The target was a polymer-forming cytoskeletal protein from Planctomycetia, of which the sequence below may represent a single domain. Its binding site lay mainly on β-strands, with some adjoining loop residues, and the binder was an antibody Fv.

Target sequence: MVLTCPRCYQRVRVEDVVVDQELYTPRIETCGRVVIRRRGRVVADTVRAAMGVEVLGKMEARSVAAPNVYIGPGAAWTGDCSAHRIVVETGANIFGGRFRIEPAEQAGGG

Starting design: VH: QVQLQQSGPELVRPGVSVKISCKGSGYTFTDNLMHWVKQSHAESLEWIGVISPRFGITNYNQKFKDKATMTVDISSSTAYLELARLTSEDSAIYYCARGNGFEFYLDYWGQGTLVTVSS VL: DIVMTQTPKFLLVSAGDKVTITCKASQSVDDFLTWYQQKPGQSPKLLIYYASNRHTGVPDRFTGSGYGTDFTFTISTVQAEDLAVYFCQQYLNTPYTFGGGTKVEIK

Computed backbone of the complex, before any changes:
Amino acid sequence: MVLTCPRCYQRVRVEDVVVDQELYTPRIETCGRVVIRRRGRVVADTVRAAMGVEVLGKMEARSVAAPNVYIGPGAAWTGDCSAHRIVVETGANIFGGRFRIEPAEQAGGG
Amino acid sequence: QVQLQQSGPELVRPGVSVKISCKGSGYTFTDNLMHWVKQSHAESLEWIGVISPRFGITNYNQKFKDKATMTVDISSSTAYLELARLTSEDSAIYYCARGNGFEFYLDYWGQGTLVTVSS
Amino acid sequence: DIVMTQTPKFLLVSAGDKVTITCKASQSVDDFLTWYQQKPGQSPKLLIYYASNRHTGVPDRFTGSGYGTDFTFTISTVQAEDLAVYFCQQYLNTPYTFGGGTKVEIK
């Protein structure tokens, strides 16, 4: 389903992307979350998720961007990451990539 | 400078398995994807699958899921394609081809390995 | 599977002619489309990626265009060395399927 994203106002996928097997795609882009379960394995060029990225399995990407990124125990990660908040649990395996923590964007009024 | 060197031609009987090698040089093997492609004749290219050497993550074309097994040996920078229980329909040229980084287009190809299954 | 329909299957042209080859995808592949050239007895060689970007060292006479389902590959002024089979391939969704090829021969 493709709708206008209420957060970025672009026409993108609104559903969460949940991966529980292999997913090979050049681009993952959603207004929702990207969730890689324990058996999930992602190989992509770019990953963008407006609601966050959670990795319990394997993530291989050139570039990942989301407001929140969680890398759980036993997960494997390689790729550049840009987020407002990044959590890497004890037991996560980081094989490469630069991690940038971006300042939270301030709303111009409530 | 990027080179993909494949093993030599195979002439085999039906029912035998073969294992084709593809050695990458001139680049960092674990930073690039490796694809395999079958060419049955001049106008017939079929994508077999892809393997990421770092984590061994594979994706197979369903047509080849029970025929082909892709593996890598990182220490020798070599990718392998094993073809099981060969029949005459498996006679073809098999190519390895590299994805540059996480690019999914194939920027360098091996010279091809001819597999001939005798009738 | 995404079906890539490539036309024409065969072209016989003279040196200096313009060659136009099309690929139509059964569903959108955005701009994730490549063009390869395979000369007789050789492996395929990448010419165009992302529908319109020339790979390093590819002459200007080779161009690509398109987005979504309809793609065009053009050789503006064909030369004798361009005798080959040309293939498109989509790389958005697995399996990454090829077109059926276009054999270009030069008189």
């Amino acid at each position: 389903m493709v709708l206008t994203c209420p957060r970025c106002y672009q026409r993108v996928r609104v559903e969460d992307v949940v991966v529980d097997q292999e997913l090979y795609t050049p681009r993952i882009e959603t207004c929702g979350r990207v969730v890689i379960r324990r058996r999930g394995r992602v190989v992509a060029d770019t990953v963008r998720a407006a609601m966050g990225v959670e990795v319990l399995g394997k993530m291989e990407a050139r570039s990942v961007a989301a407001p929140n990124v969680y890398i759980g125990p036993g997960a494997a990660w390689t790729g550049d990451c840009s987020a407002h908040r990044i959590v890497v649990e004890t037991g996560a395996n980081i094989f490469g990539g630069r991690f940038r923590i971006e300042p939270a964007e301030q709303a111009g009024g409530g | 400078q990027v080179q993909l060197q494949q093993s030599g031609p195979e002439l085999v009987r039906p029912g035998v398995s073969v294992k084709i090698s593809c050695k990458g040089s001139g680049y960092t093997f674990t930073d690039n994807l490796m694809h395999w492609v079958k060419q049955s004749h001049a106008e017939s290219l079929e994508w077999i699958g892809v393997i990421s050497p770092r984590f061994g993550i594979t994706n197979y074309n369903q047509k080849f899921k029970d025929k082909a097994t892709m593996t890598v040996d990182i220490s020798s920078s070599t990718a392998y394609l094993e073809l099981a229980r060969l029949t005459s329909e498996d006679s073809a040229i098999y190519y390895c081809a590299r994805g540059n980084g996480f690019e999914f287009y194939l920027d360098y190809w091996g010279q091809g390995t001819l597999v001939t299954v005798s009738s | 599977d995404i079906v890539m329909t490539q036309t024409p299957k065969f072209l016989l042209v003279s040196a200096g002619d313009k060659v136009t080859i099309t690929c139509k995808a059964s569903q959108s592949v955005d701009d994730f489309l490549t063009w390869y050239q395979q000369k007789p007895g050789q492996s395929p060689k990448l010419l165009i990626y992302y529908a319109s970007n020339r790979h390093t060292g590819v002459p200007d006479r080779f161009t690509g265009s398109g987005y979504g389902t309809d793609f065009t590959f053009t050789i503006s002024t064909v030369q004798a060395e361009d005798l080959a089979v040309y293939f498109c391939q989509q790389y958005l969704n697995t399996p990454y399927t090829f077109g059926g090829g276009t054999k270009v021969e030069i008189k």

Residues were numbered sequentially along each chain, not by an antibody convention. Binder residues carry the label VH or VL, and unlabelled residues belong to the target. All structures were modelled, and every effect on binding is a prediction drawn from them, not a measurement.

In the starting complex, Y24 was surrounded by VH L33, V50, I57, N59 and F104, and its backbone was hydrogen-bonded to VL Y96. CDR-H2 reached toward K58, E60, A76, T78 and F95, CDR-H3 covered V43 and the region from D45 to R62, and VL met P26 and R27. Each mutant was built on the incumbent, the best design up to that point, and compared with it.

The mutant with Y to W at position 50 of VL was predicted to bind more weakly than the starting design. This CDR-L2 tyrosine had only grazed D45, and the tryptophan made no lasting contact with the target. The larger ring thus found nothing new to cover, although so small a change in contacts did not fully explain the decline. The mutation was dropped.

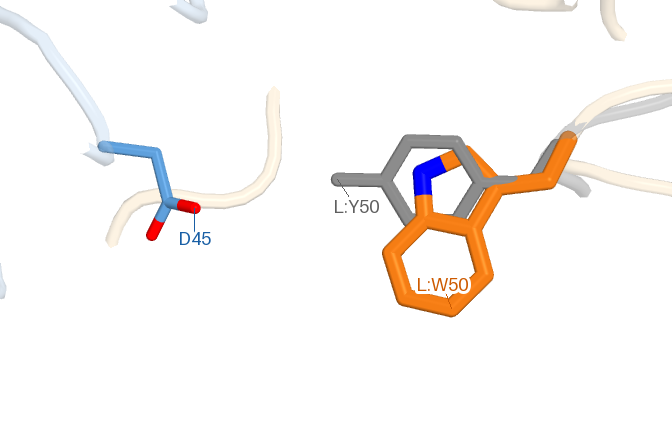
Y to W at position 50 of VL, near target D45, with the old side chain in gray, the new one in orange and target residues in blue. These views use one predicted model apiece and draw its polar contacts as dashes; a bond that most other predictions lack is treated as absent in the text.

F to D at position 55 of VH was expected to reduce affinity sharply. In CDR-H2, the phenylalanine had rested against K58, E60, A76, T78 and F95, a patch offering an aromatic ring, methyl groups and the aliphatic stems of charged side chains. No reliable complex could be modelled with aspartate. The loss of a broad nonpolar face was the likely cause, perhaps aggravated by a negative charge near E60, and phenylalanine was retained.

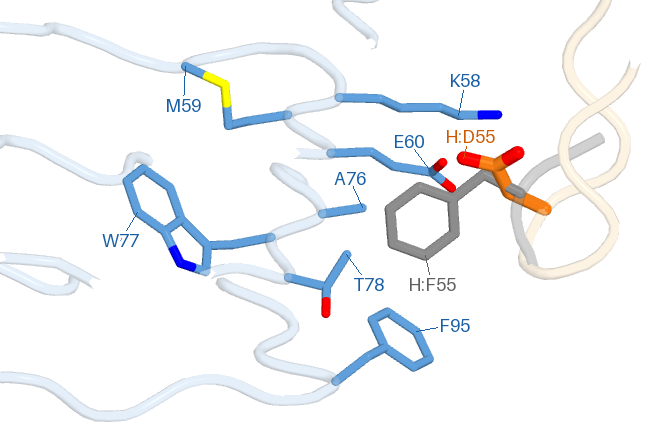
F to D at position 55 of VH, laid onto the incumbent's pose, with target K58, M59, E60, A76, W77, T78 and F95.

With T to I at position 30 of VH, predicted binding was stronger. Neither threonine nor isoleucine at this CDR-H1 position touched the target consistently, so the contacts offered no explanation. An indirect effect on loop conformation was possible but was not demonstrated. This mutant became the incumbent, and VH I30 was carried forward.

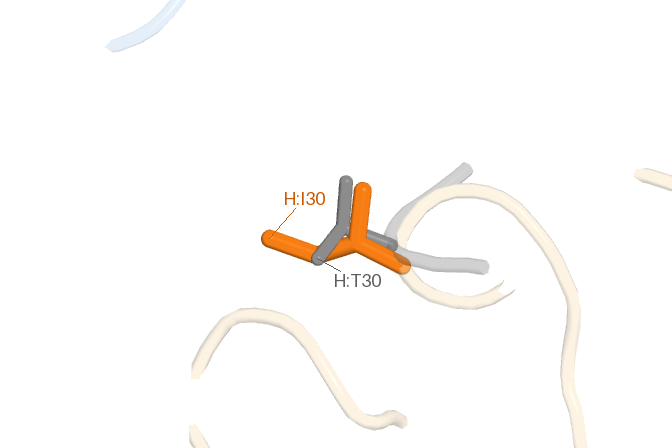
T to I at position 30 of VH, with no target residue close enough to be drawn.

R to Y at position 54 of VH gave a mutant predicted to bind far more weakly. The CDR-H2 arginine had leaned on T78, whereas the tyrosine mutant had no well-defined binding mode. That modest contact hardly accounted for so large an effect. A rigid ring may have fitted poorly beside VH F55, or the positive charge may have been useful in the vicinity of E60. Arginine stayed.

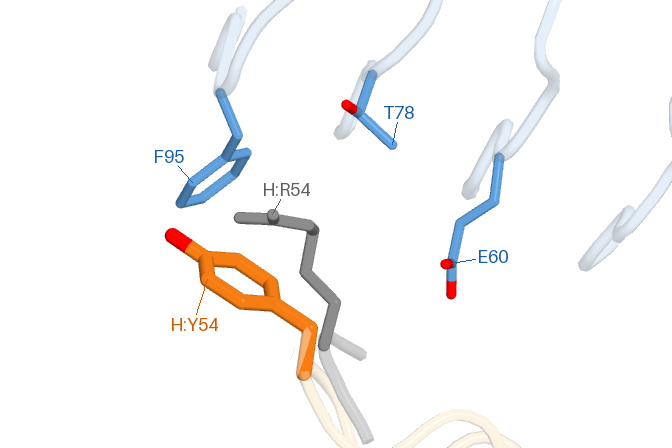
R to Y at position 54 of VH, laid onto the incumbent's pose, with target E60, T78 and F95.

Predicted binding was weaker after F to L at position 104 of VH. The CDR-H3 phenylalanine had spanned Y24, T25, P26 and V43. Leucine still met the stretch from Y24 to P26 but no longer reached V43, and a backbone hydrogen bond between VL L92 and T25, present in the incumbent, also disappeared. Hydrophobicity alone seemed insufficient here, probably because the length and flat face of the ring were needed to bridge neighbouring target segments. Leucine was not adopted.

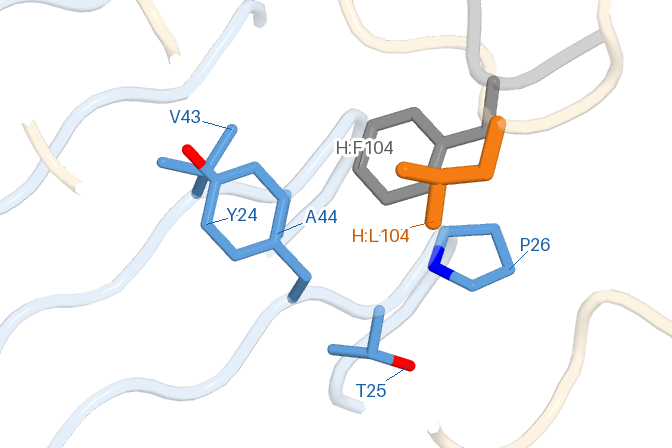
F to L at position 104 of VH, with target Y24, T25, P26, V43 and A44.

For F to V at position 55 of VH, a large reduction in affinity was expected. The ring's contacts with K58, E60, A76, T78 and F95 gave way to a complex that could not be placed with any certainty. Since uncharged valine fared poorly just as aspartate had, repulsion from E60 could not be the whole explanation. Both replacements were short, which suggested that the patch required a large side chain to cover it. The incumbent was unchanged.

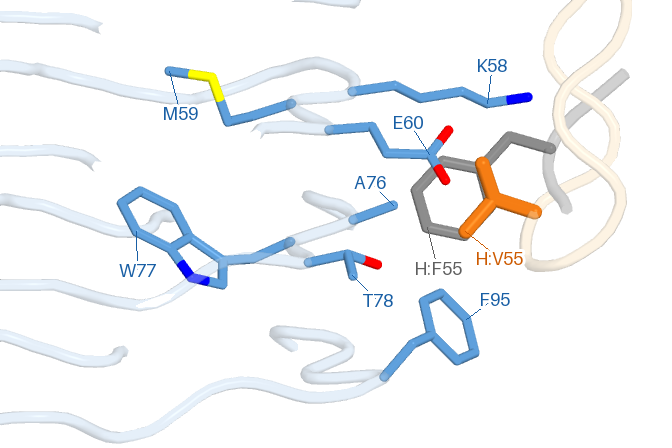
F to V at position 55 of VH, with target K58, M59, E60, A76, W77, T78 and F95.

The mutant carrying T to W at position 94 of VL was predicted to bind much more weakly. Threonine in CDR-L3 had just brushed Y24, and with tryptophan the modelling produced no trustworthy arrangement of the partners. Y24 was already closely surrounded by binder residues, so a bulky indole may have crowded the very region it would have had to enter. The mutation was discarded.

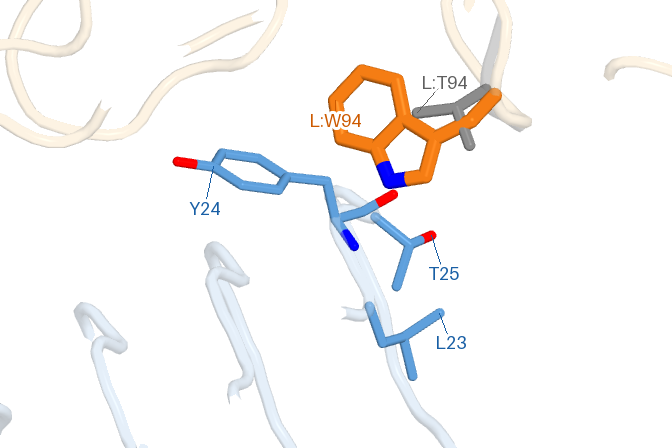
T to W at position 94 of VL, laid onto the incumbent's pose, with target L23, Y24 and T25.

F to Y at position 104 of VH left predicted binding far weaker. Phenylalanine had fitted against Y24, T25, P26 and V43, but the tyrosine mutant could not be docked convincingly, despite differing only by a hydroxyl group. A plausible reading was that the ring tip sat in a snug, nonpolar space with neither room nor a hydrogen-bonding partner for that group. Phenylalanine was kept.

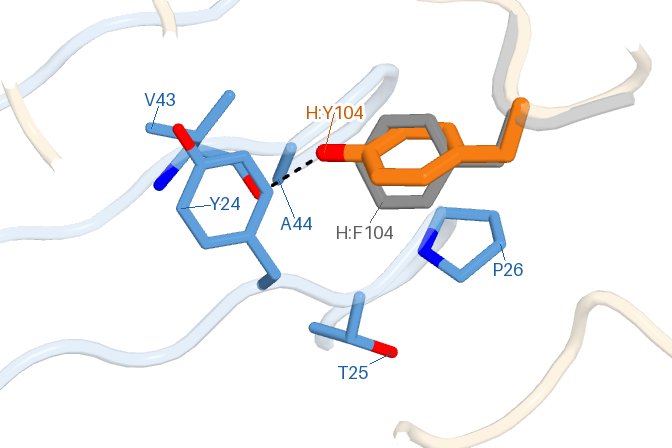
F to Y at position 104 of VH, with target Y24, T25, P26, V43 and A44.

N to G at position 59 of VH was expected to enhance affinity. The CDR-H2 asparagine had lain against E22 and Y24, while glycine kept only a marginal contact with Y24. Elsewhere, the salt bridge between VL D30 and R27, seen in the starting design but missing from the incumbent, returned. Removing a polar side chain may have relieved crowding or let the Fv settle differently around Y24, showing that a residue in contact is not necessarily a helpful one. VH G59 joined VH I30 in the new incumbent.

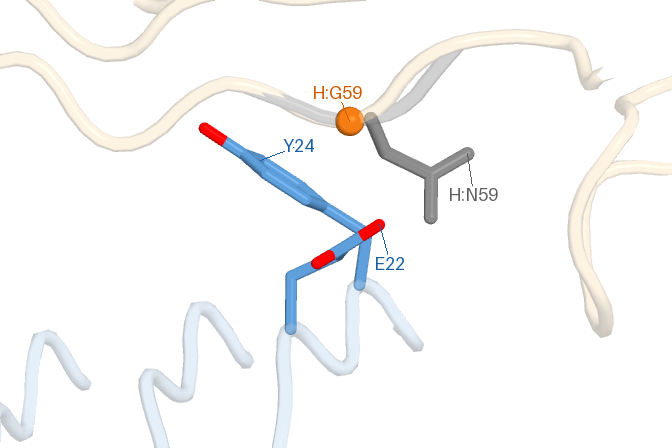
N to G at position 59 of VH, with target E22 and Y24.

S to K at position 52 of VH produced a mutant predicted to bind more tightly. Serine in CDR-H2 had made a backbone hydrogen bond with Y24 and a hydrogen bond to E60. Lysine preserved the bond with Y24, packed against V43 and E60, and formed a salt bridge with E60. Its aliphatic stem and charged tip appeared well matched to a valine lying beside a glutamate. These gains evidently outweighed the loss of contacts between VH R54 and T78, VH I57 and E60, and VH F102 and A44. The incumbent now carried VH I30, K52 and G59.

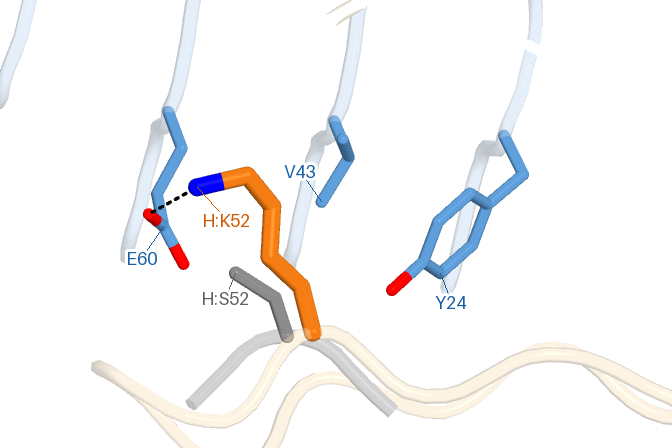
S to K at position 52 of VH, with target Y24, V43 and E60.

Predicted binding was essentially unchanged by L to V at position 92 of VL. In CDR-L3, valine maintained the backbone hydrogen bond with T25 but gave up leucine's packing on P26. VH E103 also ceased to lie near the similarly charged D45. Either the P26 contact was worth little, or its loss was offset by reduced repulsion. With no clear gain, leucine remained.

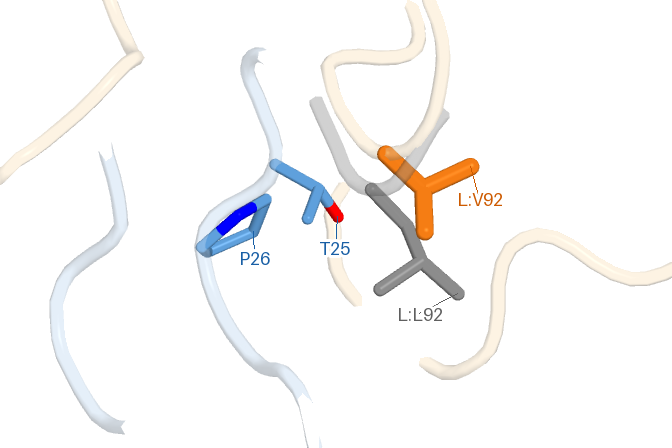
L to V at position 92 of VL, with target T25 and P26.

F to N at position 102 of VH was expected to reduce affinity. This CDR-H3 phenylalanine had covered V43, D45, E60, A61 and R62. Asparagine hydrogen-bonded to the backbone of A44 and E60 and packed against A44, D45 and A61, but did not reach V43 or R62. VH R54 gained contact with F95, while VH K52 lost V43 and VL L92 lost its bond with T25. The new hydrogen bonds apparently did not make up for the ring's coverage, and the mutant was set aside.

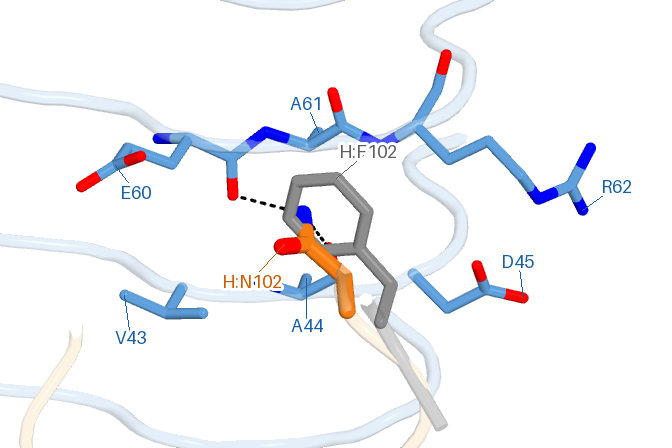
F to N at position 102 of VH, with target V43, A44, D45, E60, A61 and R62.

With R in place of F at position 102 of VH, the Fv was predicted to bind more weakly. Although D45 and E60 were nearby, arginine paired with neither. Of the phenylalanine's partners it retained only R62, which bore the same charge. VH D31 also came close to the acidic E60 and VH F55 lost a contact with W77, although VH E103 moved clear of D45. Lost packing, compounded by repulsion, probably explained the result, and the incumbent stood.

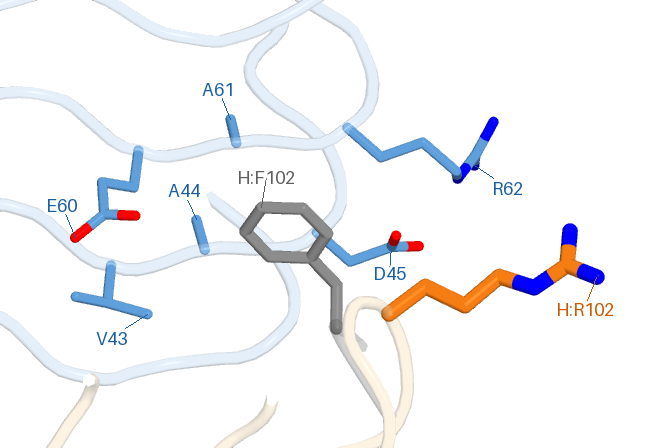
F to R at position 102 of VH, with target V43, A44, D45, E60, A61 and R62.

F to V at position 104 of VH resulted in weaker predicted binding. In the incumbent, phenylalanine touched A44 as well as Y24, T25, P26 and V43, whereas valine held no persistent target contact. VH F102 picked up A44, but the hydrogen bonds from VL L92 to T25 and from VL Y96 to the Y24 backbone both vanished. As with leucine, this suggested that the ring also helped to seat the target against CDR-L3. Valine was rejected.

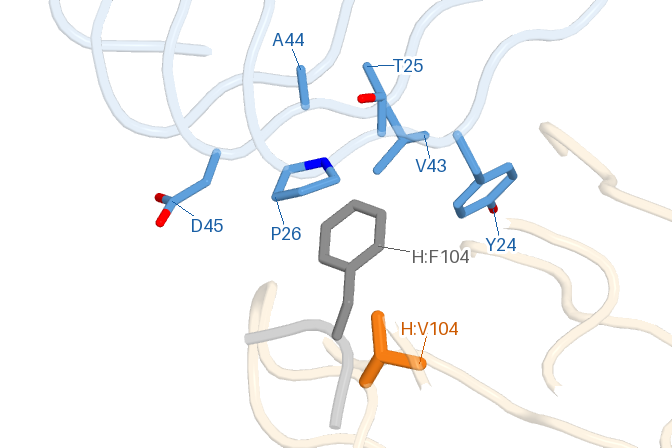
F to V at position 104 of VH, with target Y24, T25, P26, V43, A44 and D45.

The mutant with F to G at position 104 of VH was predicted to bind far more weakly. Glycine removed the side chain that had linked Y24, T25 and P26 with V43 and A44, and no dependable model of the complex emerged. It presumably left a gap in the interface and may also have loosened CDR-H3. VH F104 was again retained.

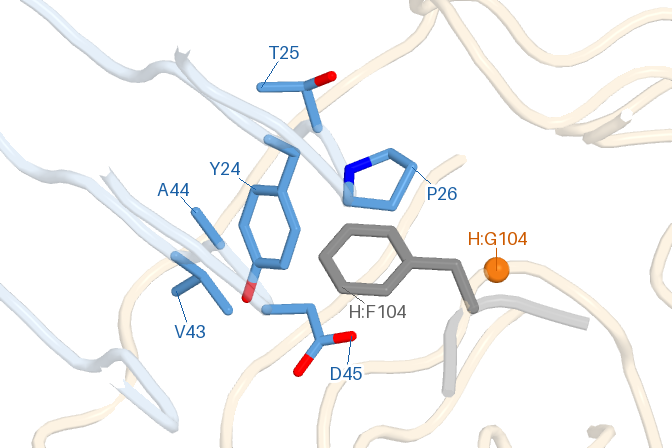
F to G at position 104 of VH, laid onto the incumbent's pose, with target Y24, T25, P26, V43, A44 and D45.

A reduction in affinity was expected from F to L at position 102 of VH. Leucine kept contact with D45, A61 and R62 and added A44, but missed the ring's contacts with V43 and E60. VH R54 moved against E60, and VH K52 lost V43. Nonpolar, polar and charged replacements had all failed to reach V43, implying that the breadth of the aromatic ring mattered more than hydrophobicity as such. The mutation was not carried forward.

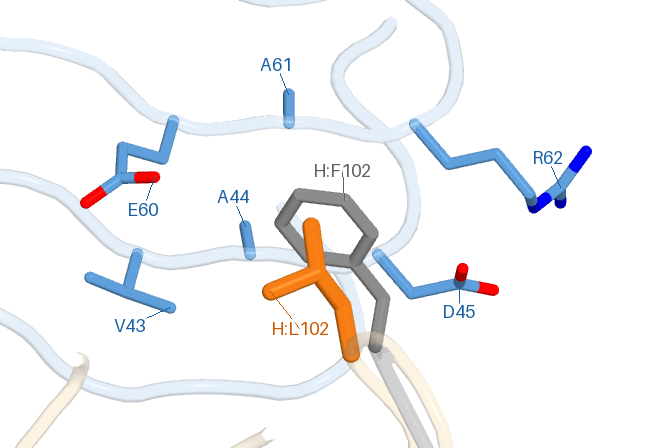
F to L at position 102 of VH, with target V43, A44, D45, E60, A61 and R62.

F to V at position 32 of VL made little difference to predicted binding. The CDR-L1 phenylalanine had lain against P26 and R27, which valine only skimmed, and VL L92 lost its contact with P26. The salt bridge with R27 passed from VL D30 to VL D31. This ring appeared more dispensable than those tested in VH, possibly because an adjacent aspartate could still hold R27. The incumbent was kept.

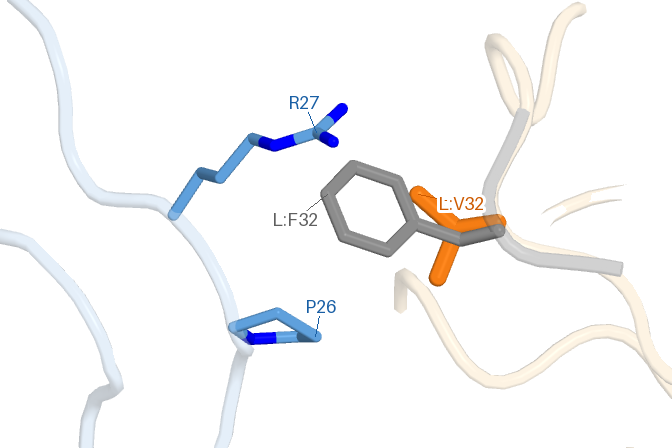
F to V at position 32 of VL, with target P26 and R27.

The best design overall combined three VH mutations: T to I at position 30, S to K at position 52 and N to G at position 59. Its interface was modelled with confidence, and it was predicted to bind much more tightly than the starting design.

Final design: VH: QVQLQQSGPELVRPGVSVKISCKGSGYTFIDNLMHWVKQSHAESLEWIGVIKPRFGITGYNQKFKDKATMTVDISSSTAYLELARLTSEDSAIYYCARGNGFEFYLDYWGQGTLVTVSS VL: DIVMTQTPKFLLVSAGDKVTITCKASQSVDDFLTWYQQKPGQSPKLLIYYASNRHTGVPDRFTGSGYGTDFTFTISTVQAEDLAVYFCQQYLNTPYTFGGGTKVEIK

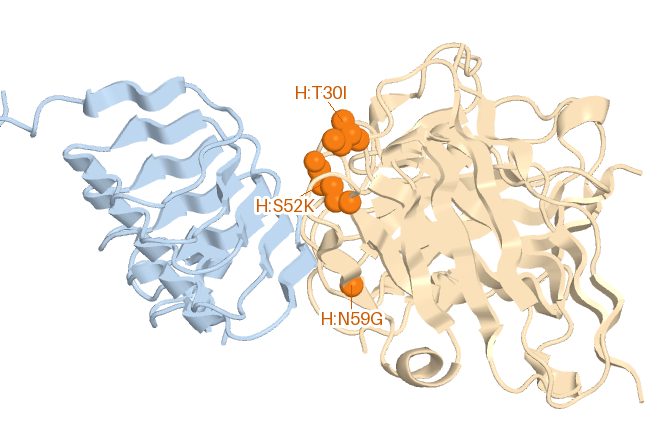
The whole final complex, with the target in pale blue, the binder in pale orange and the side chains that differ from the start as orange spheres.

Taken together, the predictions favored an interface carried by phenylalanines at VH 55, 102 and 104. VH F55 covered the patch formed by K58, E60, A76, W77, T78 and F95, VH F102 stretched from V43 to R62, and VH F104 linked Y24, T25 and P26 with V43 and A44. They also favored a long, positively charged lysine at VH 52 to pair with E60, arginine over tyrosine at VH 54, glycine at VH 59 beside Y24 and, for reasons the contacts did not reveal, isoleucine at VH 30. VH V50, VH I57 and VL Y96 engaged Y24, and VL D30 paired with R27, but these positions were not varied. VL 32 and 92 each tolerated valine. The changes to avoid, on these predictions, were smaller side chains in place of any of the three VH rings, a hydroxyl on the ring at VH 104, a positive charge at VH 102 beside R62, and tryptophan at VL 50 or 94.